Substitutions in a minibinder against a response regulator receiver protein

The target was a response regulator receiver protein from Gracilinema caldarium, and the sequence used may represent one domain of it. The binding site was a stretch of β-strand together with the helices and loops flanking it.

Target sequence: MVQHGSILLVEDDLSQQEYLEMILERLDISADIAGTKKEAQYLLETSITTNSPYKLIILDILLPDGTGSELLQMIRTDPMYKEVYQPTKIIMLTALDDLKYTAGSFAQECDFYLTKPIQKEQFLSLLNFIKIV

Starting minibinder, 85 residues: MEEEEEEERRKPLMFLIRSAVKELMEELEELEKKVDNPEIKELKDILEKLEESIDEAKNDLNLLKKMYRIAMKVLAKIAEVKEEA

All structures and effects on binding described here were predicted by computation, and none was measured.

The starting binder met the target with two helices. From helix 1, Arg9 and Leu13 lay against target Phe129, Phe15 and Leu16 covered the target helix from Glu121 to Leu126, and Glu23 hydrogen-bonded to target Tyr113 and Thr115. From helix 3, Tyr68 and Met72 rested on target Phe112, while Leu75 and Ala79 met target Leu99. Each variant was built on the baseline, meaning the best design up to that point. Substituted residues always belong to the binder.

With Glu5 to Ala and Lys82 to His, the modelled complex seemed far more loosely bound. Glu5 had only grazed target Lys131. His82 still lay against target Lys100 but lacked the lysine's hydrogen bond to the backbone of target Leu96, perhaps because histidine has a shorter reach. Binder Glu23 also lost its bond to target Tyr113. The baseline stayed.

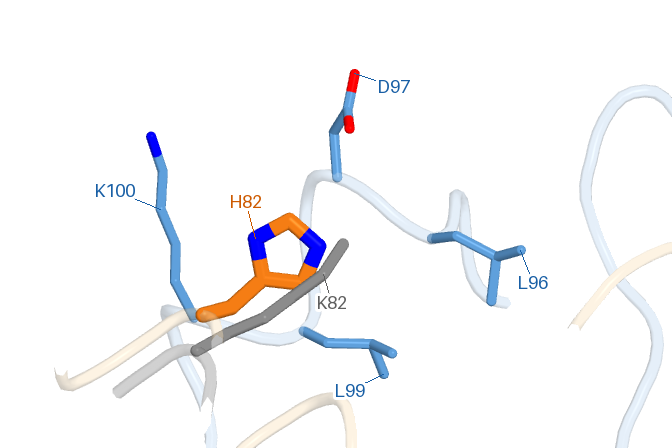
Lys82 to His, with the old side chain in gray, the new one in orange, and target Leu96, Asp97, Leu99 and Lys100 in blue. These views use one predicted model apiece and draw its polar contacts as dashes; a bond that most other predictions lack is treated as absent in the text.

Leu75 to Val and Glu80 to Ser left a much weaker predicted binder, which could not be placed reliably on the target. Leu75 had nestled among target Met92, Leu99, Ala107 and Tyr113, whereas Glu80 had hardly reached target Gln108. Shortening the leucine in that hydrophobic patch was the likelier cause. Neither substitution was kept.

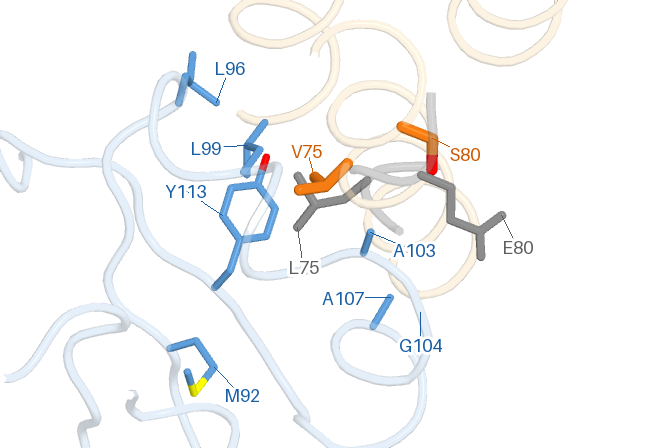
Leu75 to Val and Glu80 to Ser, with target Met92, Leu99, Ala107 and Tyr113.

Following Leu61 to His and Glu80 to Phe, the complex was computed to be far less stable, and the pair was dropped. No dependable binding arrangement emerged. The original residues had merely brushed target Phe129 and Gln108, respectively, so their contacts did not explain a loss this large.

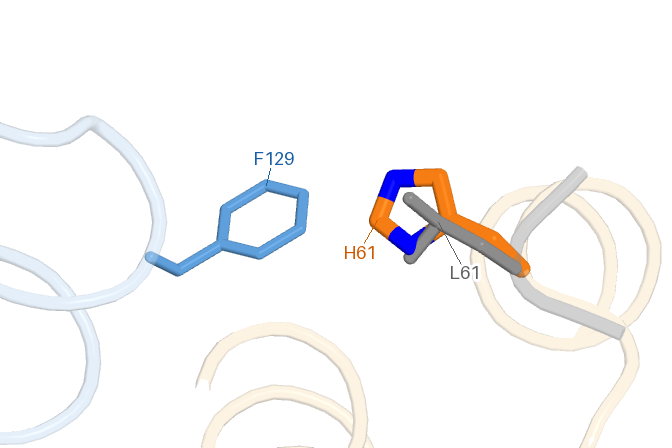
Leu61 to His beside target Phe129.

Carrying Leu16 to Ile and Glu23 to Lys, the binder was severely impaired in predicted binding relative to the baseline, and its position became uncertain. Leu16 had rested on target Ser125 and Leu126, and Glu23 had bonded to target Tyr113 and Thr115. Lysine cannot accept hydrogen bonds from hydroxyls as glutamate can, and β-branched isoleucine fits a helix differently from leucine. Either could have mattered, and both were discarded.

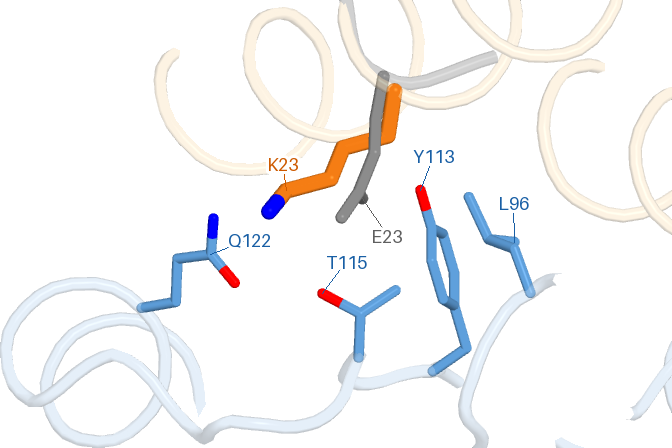
Glu23 to Lys, overlaid on the baseline pose, with target Tyr113, Thr115 and Gln122.

With Phe15 to Asn and Glu27 to Phe, the complex seemed much more loosely bound in the prediction, with no trustworthy geometry. Phe15 had covered target Glu121 and Gln122, a surface that the small, polar asparagine may have left bare. Glu27 had touched target Leu96 close to the like charge of target Asp97. The two effects could not be separated, and the baseline stood.

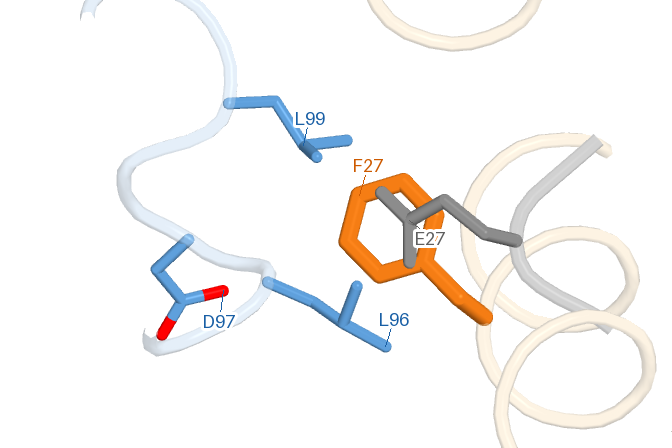
Glu27 to Phe near target Leu96, Asp97 and Leu99.

Phe15 to Lys, Ser19 to Asn, Ala20 to Val and Leu75 to Tyr left a binder expected to be far weaker, with no settled placement. Phe15 and Ser19 had shared target Gln122, while Ala20 and Leu75 had shared target Tyr113. Enlarging both neighbours of that tyrosine may have crowded it, on top of the loss of the Phe15 ring. None was retained.

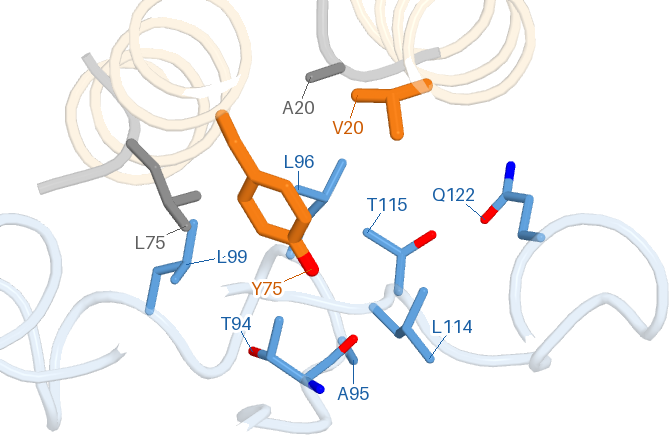
Leu75 to Tyr and Ala20 to Val, with target Leu96, Leu99, Thr115 and Gln122.

Following Leu24 to Tyr and Ala79 to Leu, the predicted complex was much less stable and poorly defined. Leu24 had sat just within reach of target Leu96 and Tyr113, and Ala79 directly against target Leu99. The larger side chains may have held the surfaces apart. The variant was set aside.

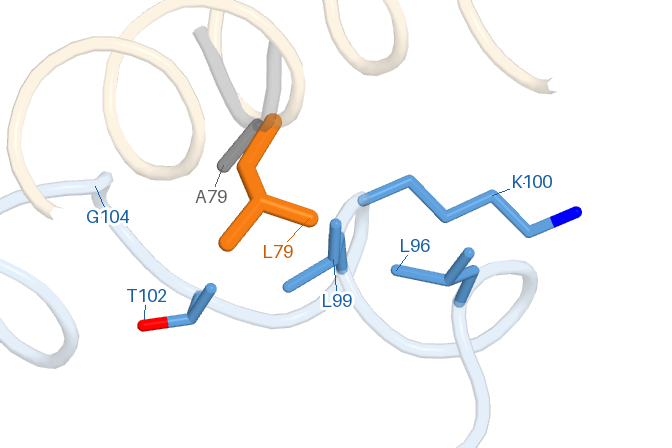
Ala79 to Leu, overlaid on the baseline pose, with target Leu99, Lys100, Thr102 and Gly104.

Carrying Pro12 to Gln and Glu83 to Lys, the binder fell below the baseline in computed binding and was not kept. Gln12 and Lys83 formed new hydrogen bonds to the target backbone at Phe129 and Thr102, respectively. However, position 12 left target Ser125, and binder Lys65, Leu75 and Ala76 lost contact with target Phe129, Met92 and Gly104. The added bonds apparently did not repay the lost packing.

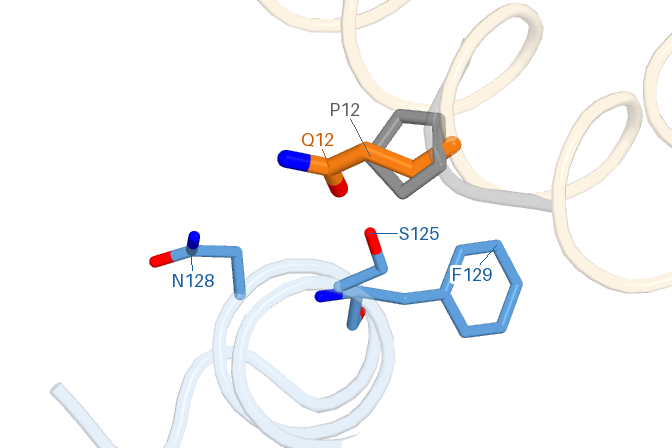
Pro12 to Gln near target Ser125, Asn128 and Phe129.

With Pro12 to Asp and Ala20 to Ser, the modelled complex seemed more tightly bound. Asp12 preserved the packing against target Ser125 and Asn128 and added a hydrogen bond to the latter. Ser20 stayed against target Tyr113 and bonded to it, while binder Glu23 gave up its own bond to that tyrosine. Short polar side chains plausibly helped by adding bonds with little bulk, and removing proline may have steadied the helix. Both substitutions entered the baseline.

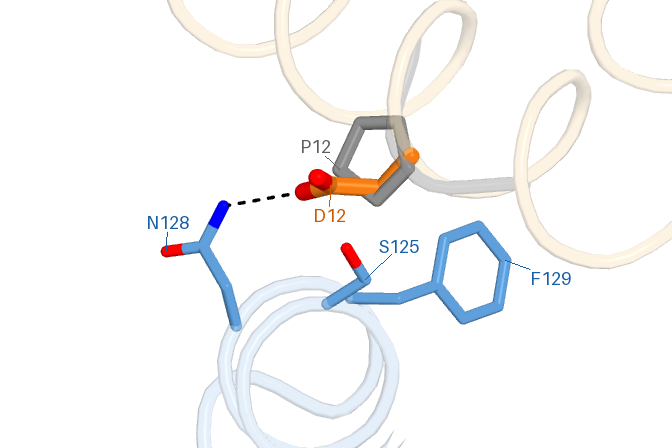
Pro12 to Asp near target Ser125, Asn128 and Phe129.

Leu61 to Met and Met72 to Leu left a stronger predicted binder, which became the baseline. The longer, flexible Met61 settled against target Phe129, which leucine had scarcely reached. Leu72 kept target Tyr113 but gave up Cys110 and Phe112, and binder Leu75 exchanged target Met92 for Phe106. Better hydrophobic cover of target Phe129 and Phe106 was a reasonable explanation, though neither substitution was tested alone.

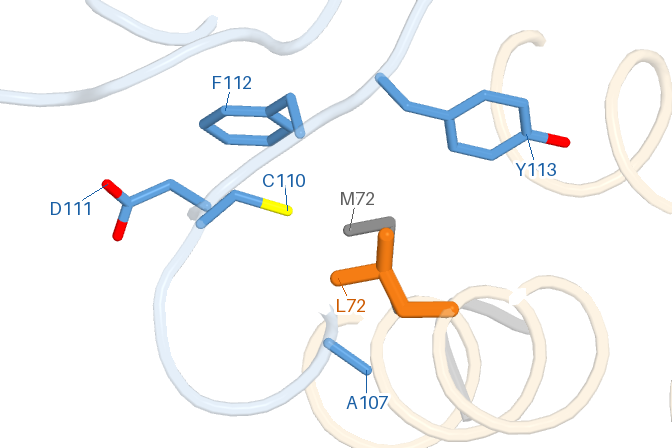
Met72 to Leu, with target Ala107, Cys110, Phe112 and Tyr113.

Following Arg9 to Lys, Tyr68 to Trp, Arg69 to Met and Leu72 to Phe, the complex was predicted to be far less stable and had no credible pose. Arg9 and Tyr68 had hydrogen-bonded to the target backbone at Phe129 and Tyr113, whereas Arg69 had no persistent partner. Larger rings at positions 68 and 72 may not have fitted against the target strand. The baseline was unchanged.

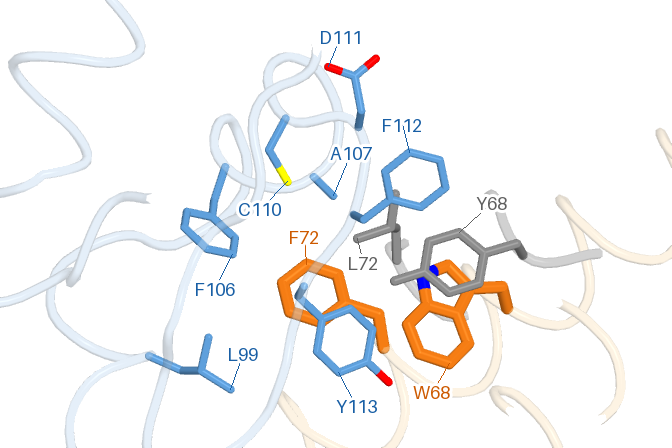
Leu72 to Phe and Tyr68 to Trp, with target Phe106, Cys110, Phe112 and Tyr113.

Carrying Arg9 to Glu and Ala79 to Val, the binder was greatly impaired in modelled binding and was dropped. Glu9 replaced a like-charge pairing with a salt bridge to target Lys131, but lost the bond to the backbone of target Phe129. Val79 reached target Ala103, Gly104 and Phe106, while binder Leu75 came away from target Leu99. The contacts lost may have been worth more than those gained.

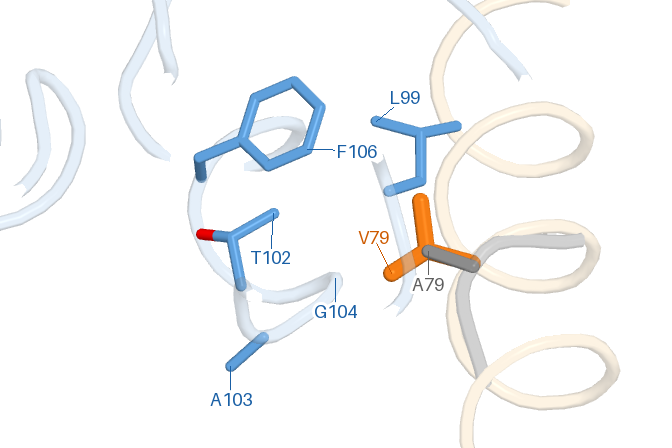
Ala79 to Val among target Leu99, Ala103, Gly104 and Phe106.

With Asp12 to Asn, Lys65 to Tyr, Arg69 to Gln and Ala76 to Leu, the computed complex seemed far more loosely bound. Asn12 bonded to target Ser125 in place of Asn128, Tyr65 and Gln69 bonded to target Asp111, and Leu76 met target Ala107. Meanwhile binder Ser20, Glu23 and Leu75 lost packing against target Tyr113, Thr115 and Phe106, suggesting a poorer fit at the centre. None of these substitutions went forward.

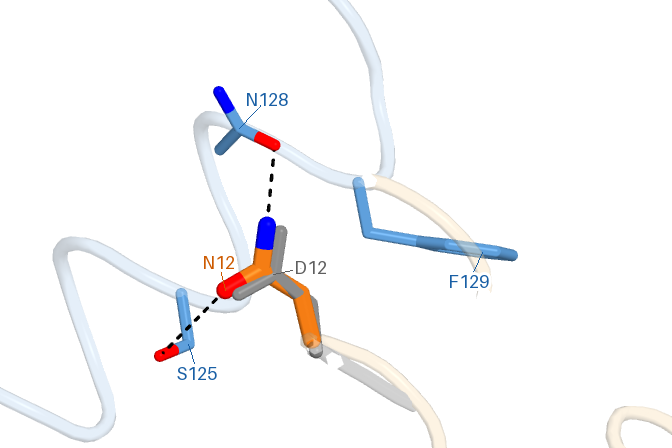
Asp12 to Asn near target Ser125, Asn128 and Phe129.

Glu23 to Leu and Met61 to Phe left a much weaker binder in the prediction, with no clear docking position. Leucine could not replace the glutamate's hydrogen bonds to target Thr115 and Gln122, and a rigid ring may have suited target Phe129 less well than methionine. The baseline was retained.

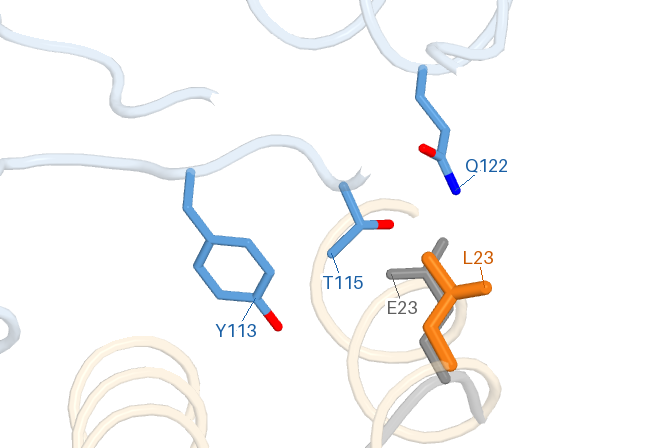
Glu23 to Leu, with target Tyr113, Thr115 and Gln122.

Following Asp12 to Tyr, Phe15 to Tyr, Ala76 to Tyr and Ala79 to Trp, the modelled complex was much less stable and its arrangement unreliable. Asp12 and Phe15 had lain around target Ser125, and the alanines had faced target Ala107 and Leu99. So much added bulk on both helices probably prevented a close approach. The variant was discarded.

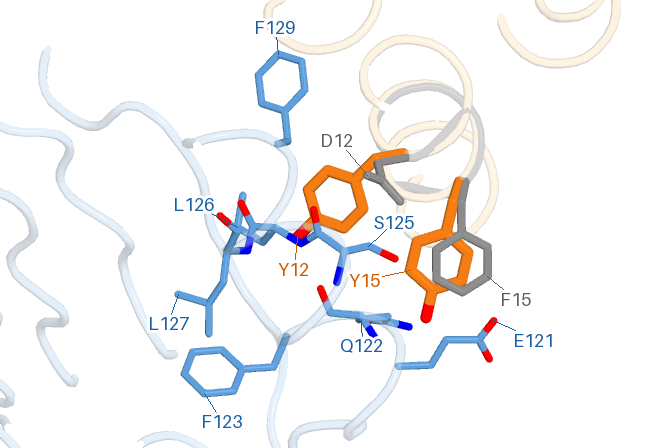
Asp12 to Tyr and Phe15 to Tyr, overlaid on the baseline pose, with target Glu121, Gln122, Ser125 and Phe129.

Carrying Asp12 to Lys and Glu27 to His, the binder was impaired in predicted binding, so the baseline held. Lys12 still touched target Ser125 and Asn128 but made no hydrogen bond. His27 stayed on target Leu96 and removed the repulsion with target Asp97, yet binder Lys82 lost its hold on target Leu96 and Lys100. Those losses may have outweighed the relief of charge.

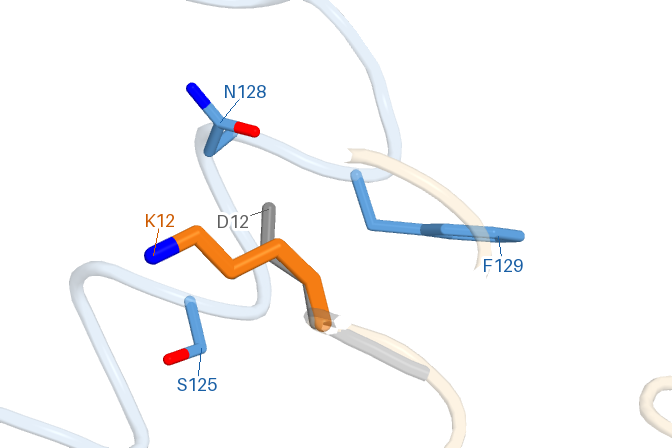
Asp12 to Lys near target Ser125, Asn128 and Phe129.

With Glu27 to Phe, Ala71 to Ile, Ala76 to Gly and Lys82 to Ser, the predicted complex seemed more tightly bound, and all four joined the baseline. Phe27 covered target Leu96 and Asp97 without a repelling charge, and binder Leu24 and Glu83 closed onto target Leu96 and Lys100. Ile71 and Gly76 made only glancing contacts. Ser82 kept target Lys100 but gave up a backbone bond to target Leu96 and a salt bridge to target Asp97. Better burial of that leucine may have compensated, although no substitution was isolated. Phe27 had also been in the discarded Asn15 variant, which now pointed toward position 15 as the source of that loss.

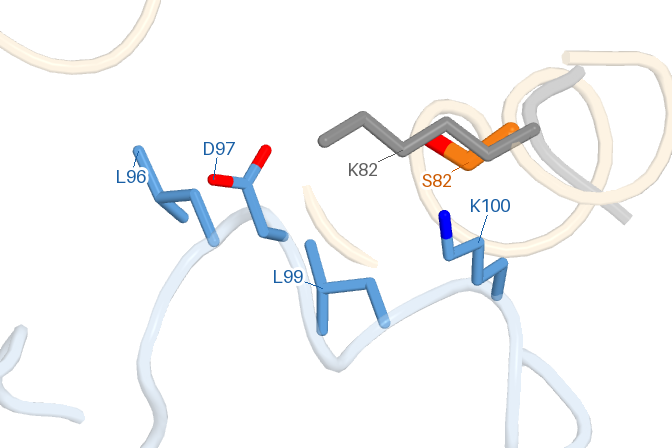
Lys82 to Ser, with target Leu96, Asp97, Leu99 and Lys100.

Arg9 to Leu and Asp12 to His left a binder predicted to be about equally good, and the baseline was not replaced. Leu9 stayed against target Phe129 without the backbone bond, but also without a positive charge beside target Lys131. Asp12 by then touched only target Ser125, whereas His12 bonded to it and reached target Asn128. Gains and losses may have cancelled.

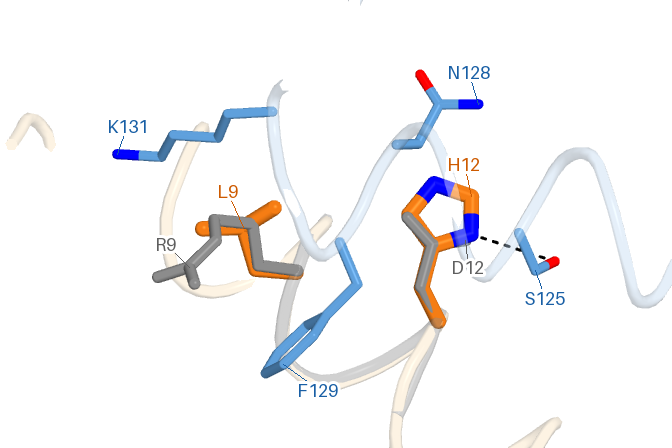
Arg9 to Leu and Asp12 to His, with target Ser125, Asn128, Phe129 and Lys131.

Following Asp12 to Asn, Leu13 to Arg, Phe15 to Glu and Phe27 to Met, the complex was computed to be far less stable, and the variant was dropped. Arg13 and Met27 kept contact with target Phe129 and Leu96. Glu15, however, lost the ring's packing on target Glu121, Gln122 and Ser125, possibly through repulsion from that glutamate. Asn12 only skimmed the surface and binder Arg9 let go of target Phe129, as though this end of helix 1 had lifted.

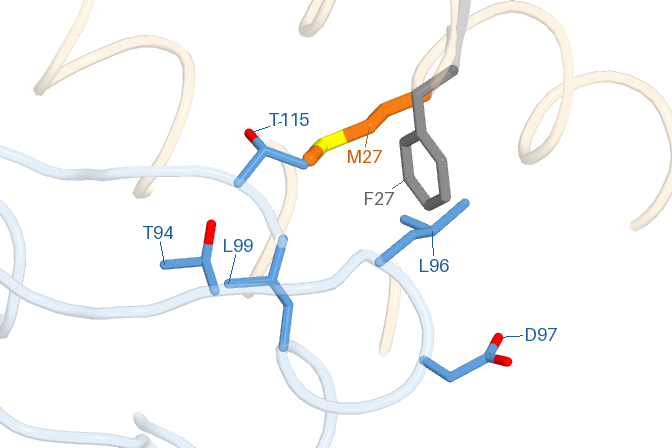
Phe27 to Met near target Leu96, Asp97 and Leu99.

The best design was therefore the one combining Pro12 to Asp, Ala20 to Ser, Glu27 to Phe, Leu61 to Met, Ala71 to Ile, Met72 to Leu, Ala76 to Gly and Lys82 to Ser. It was predicted to bind far better than the starting design, and its interface was modelled with confidence.

Final sequence: MEEEEEEERRKDLMFLIRSSVKELMEFLEELEKKVDNPEIKELKDILEKLEESIDEAKNDMNLLKKMYRIILKVLGKIAEVSEEA

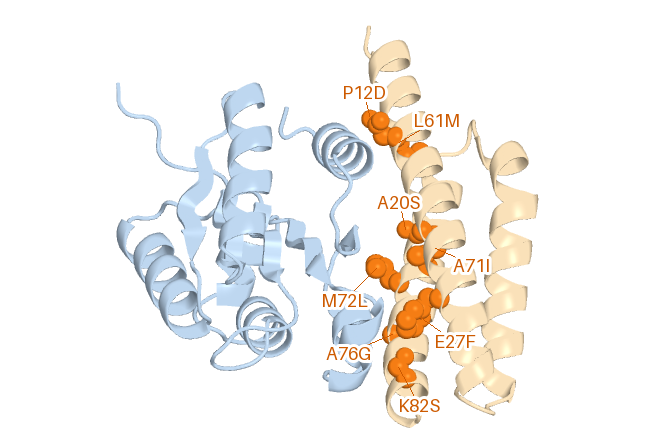
The final complex, with the target in pale blue, the binder in pale orange and the side chains that differ from the start as orange spheres.

Because substitutions always came in groups, the preferences at single positions remained inferences. On binder helix 1, the predictions favored Phe15 and Leu16 against the target helix around Gln122 and Ser125, with a short polar residue such as Asp at position 12. They favored a small hydroxyl at position 20 for target Tyr113, a carboxylate at 23 for target Thr115 and Gln122, and hydrophobic Leu24 and Phe27 over target Leu96. Target Phe129 was covered from both helices by binder Arg9, Leu13 and Met61, with Leu9 tolerated alongside His12.

On binder helix 3, the predictions favored Tyr68 and Leu72 along the target strand, a full-length leucine at 75 among target Leu99, Phe106 and Tyr113, and very small residues at 76 and 79. They disfavored every variant that replaced Phe15, Glu23 or Leu75, or that enlarged position 76 or 79. Overall, they rewarded a close fit around target Leu96, Tyr113 and Phe129 over extra contacts gained at the expense of that fit.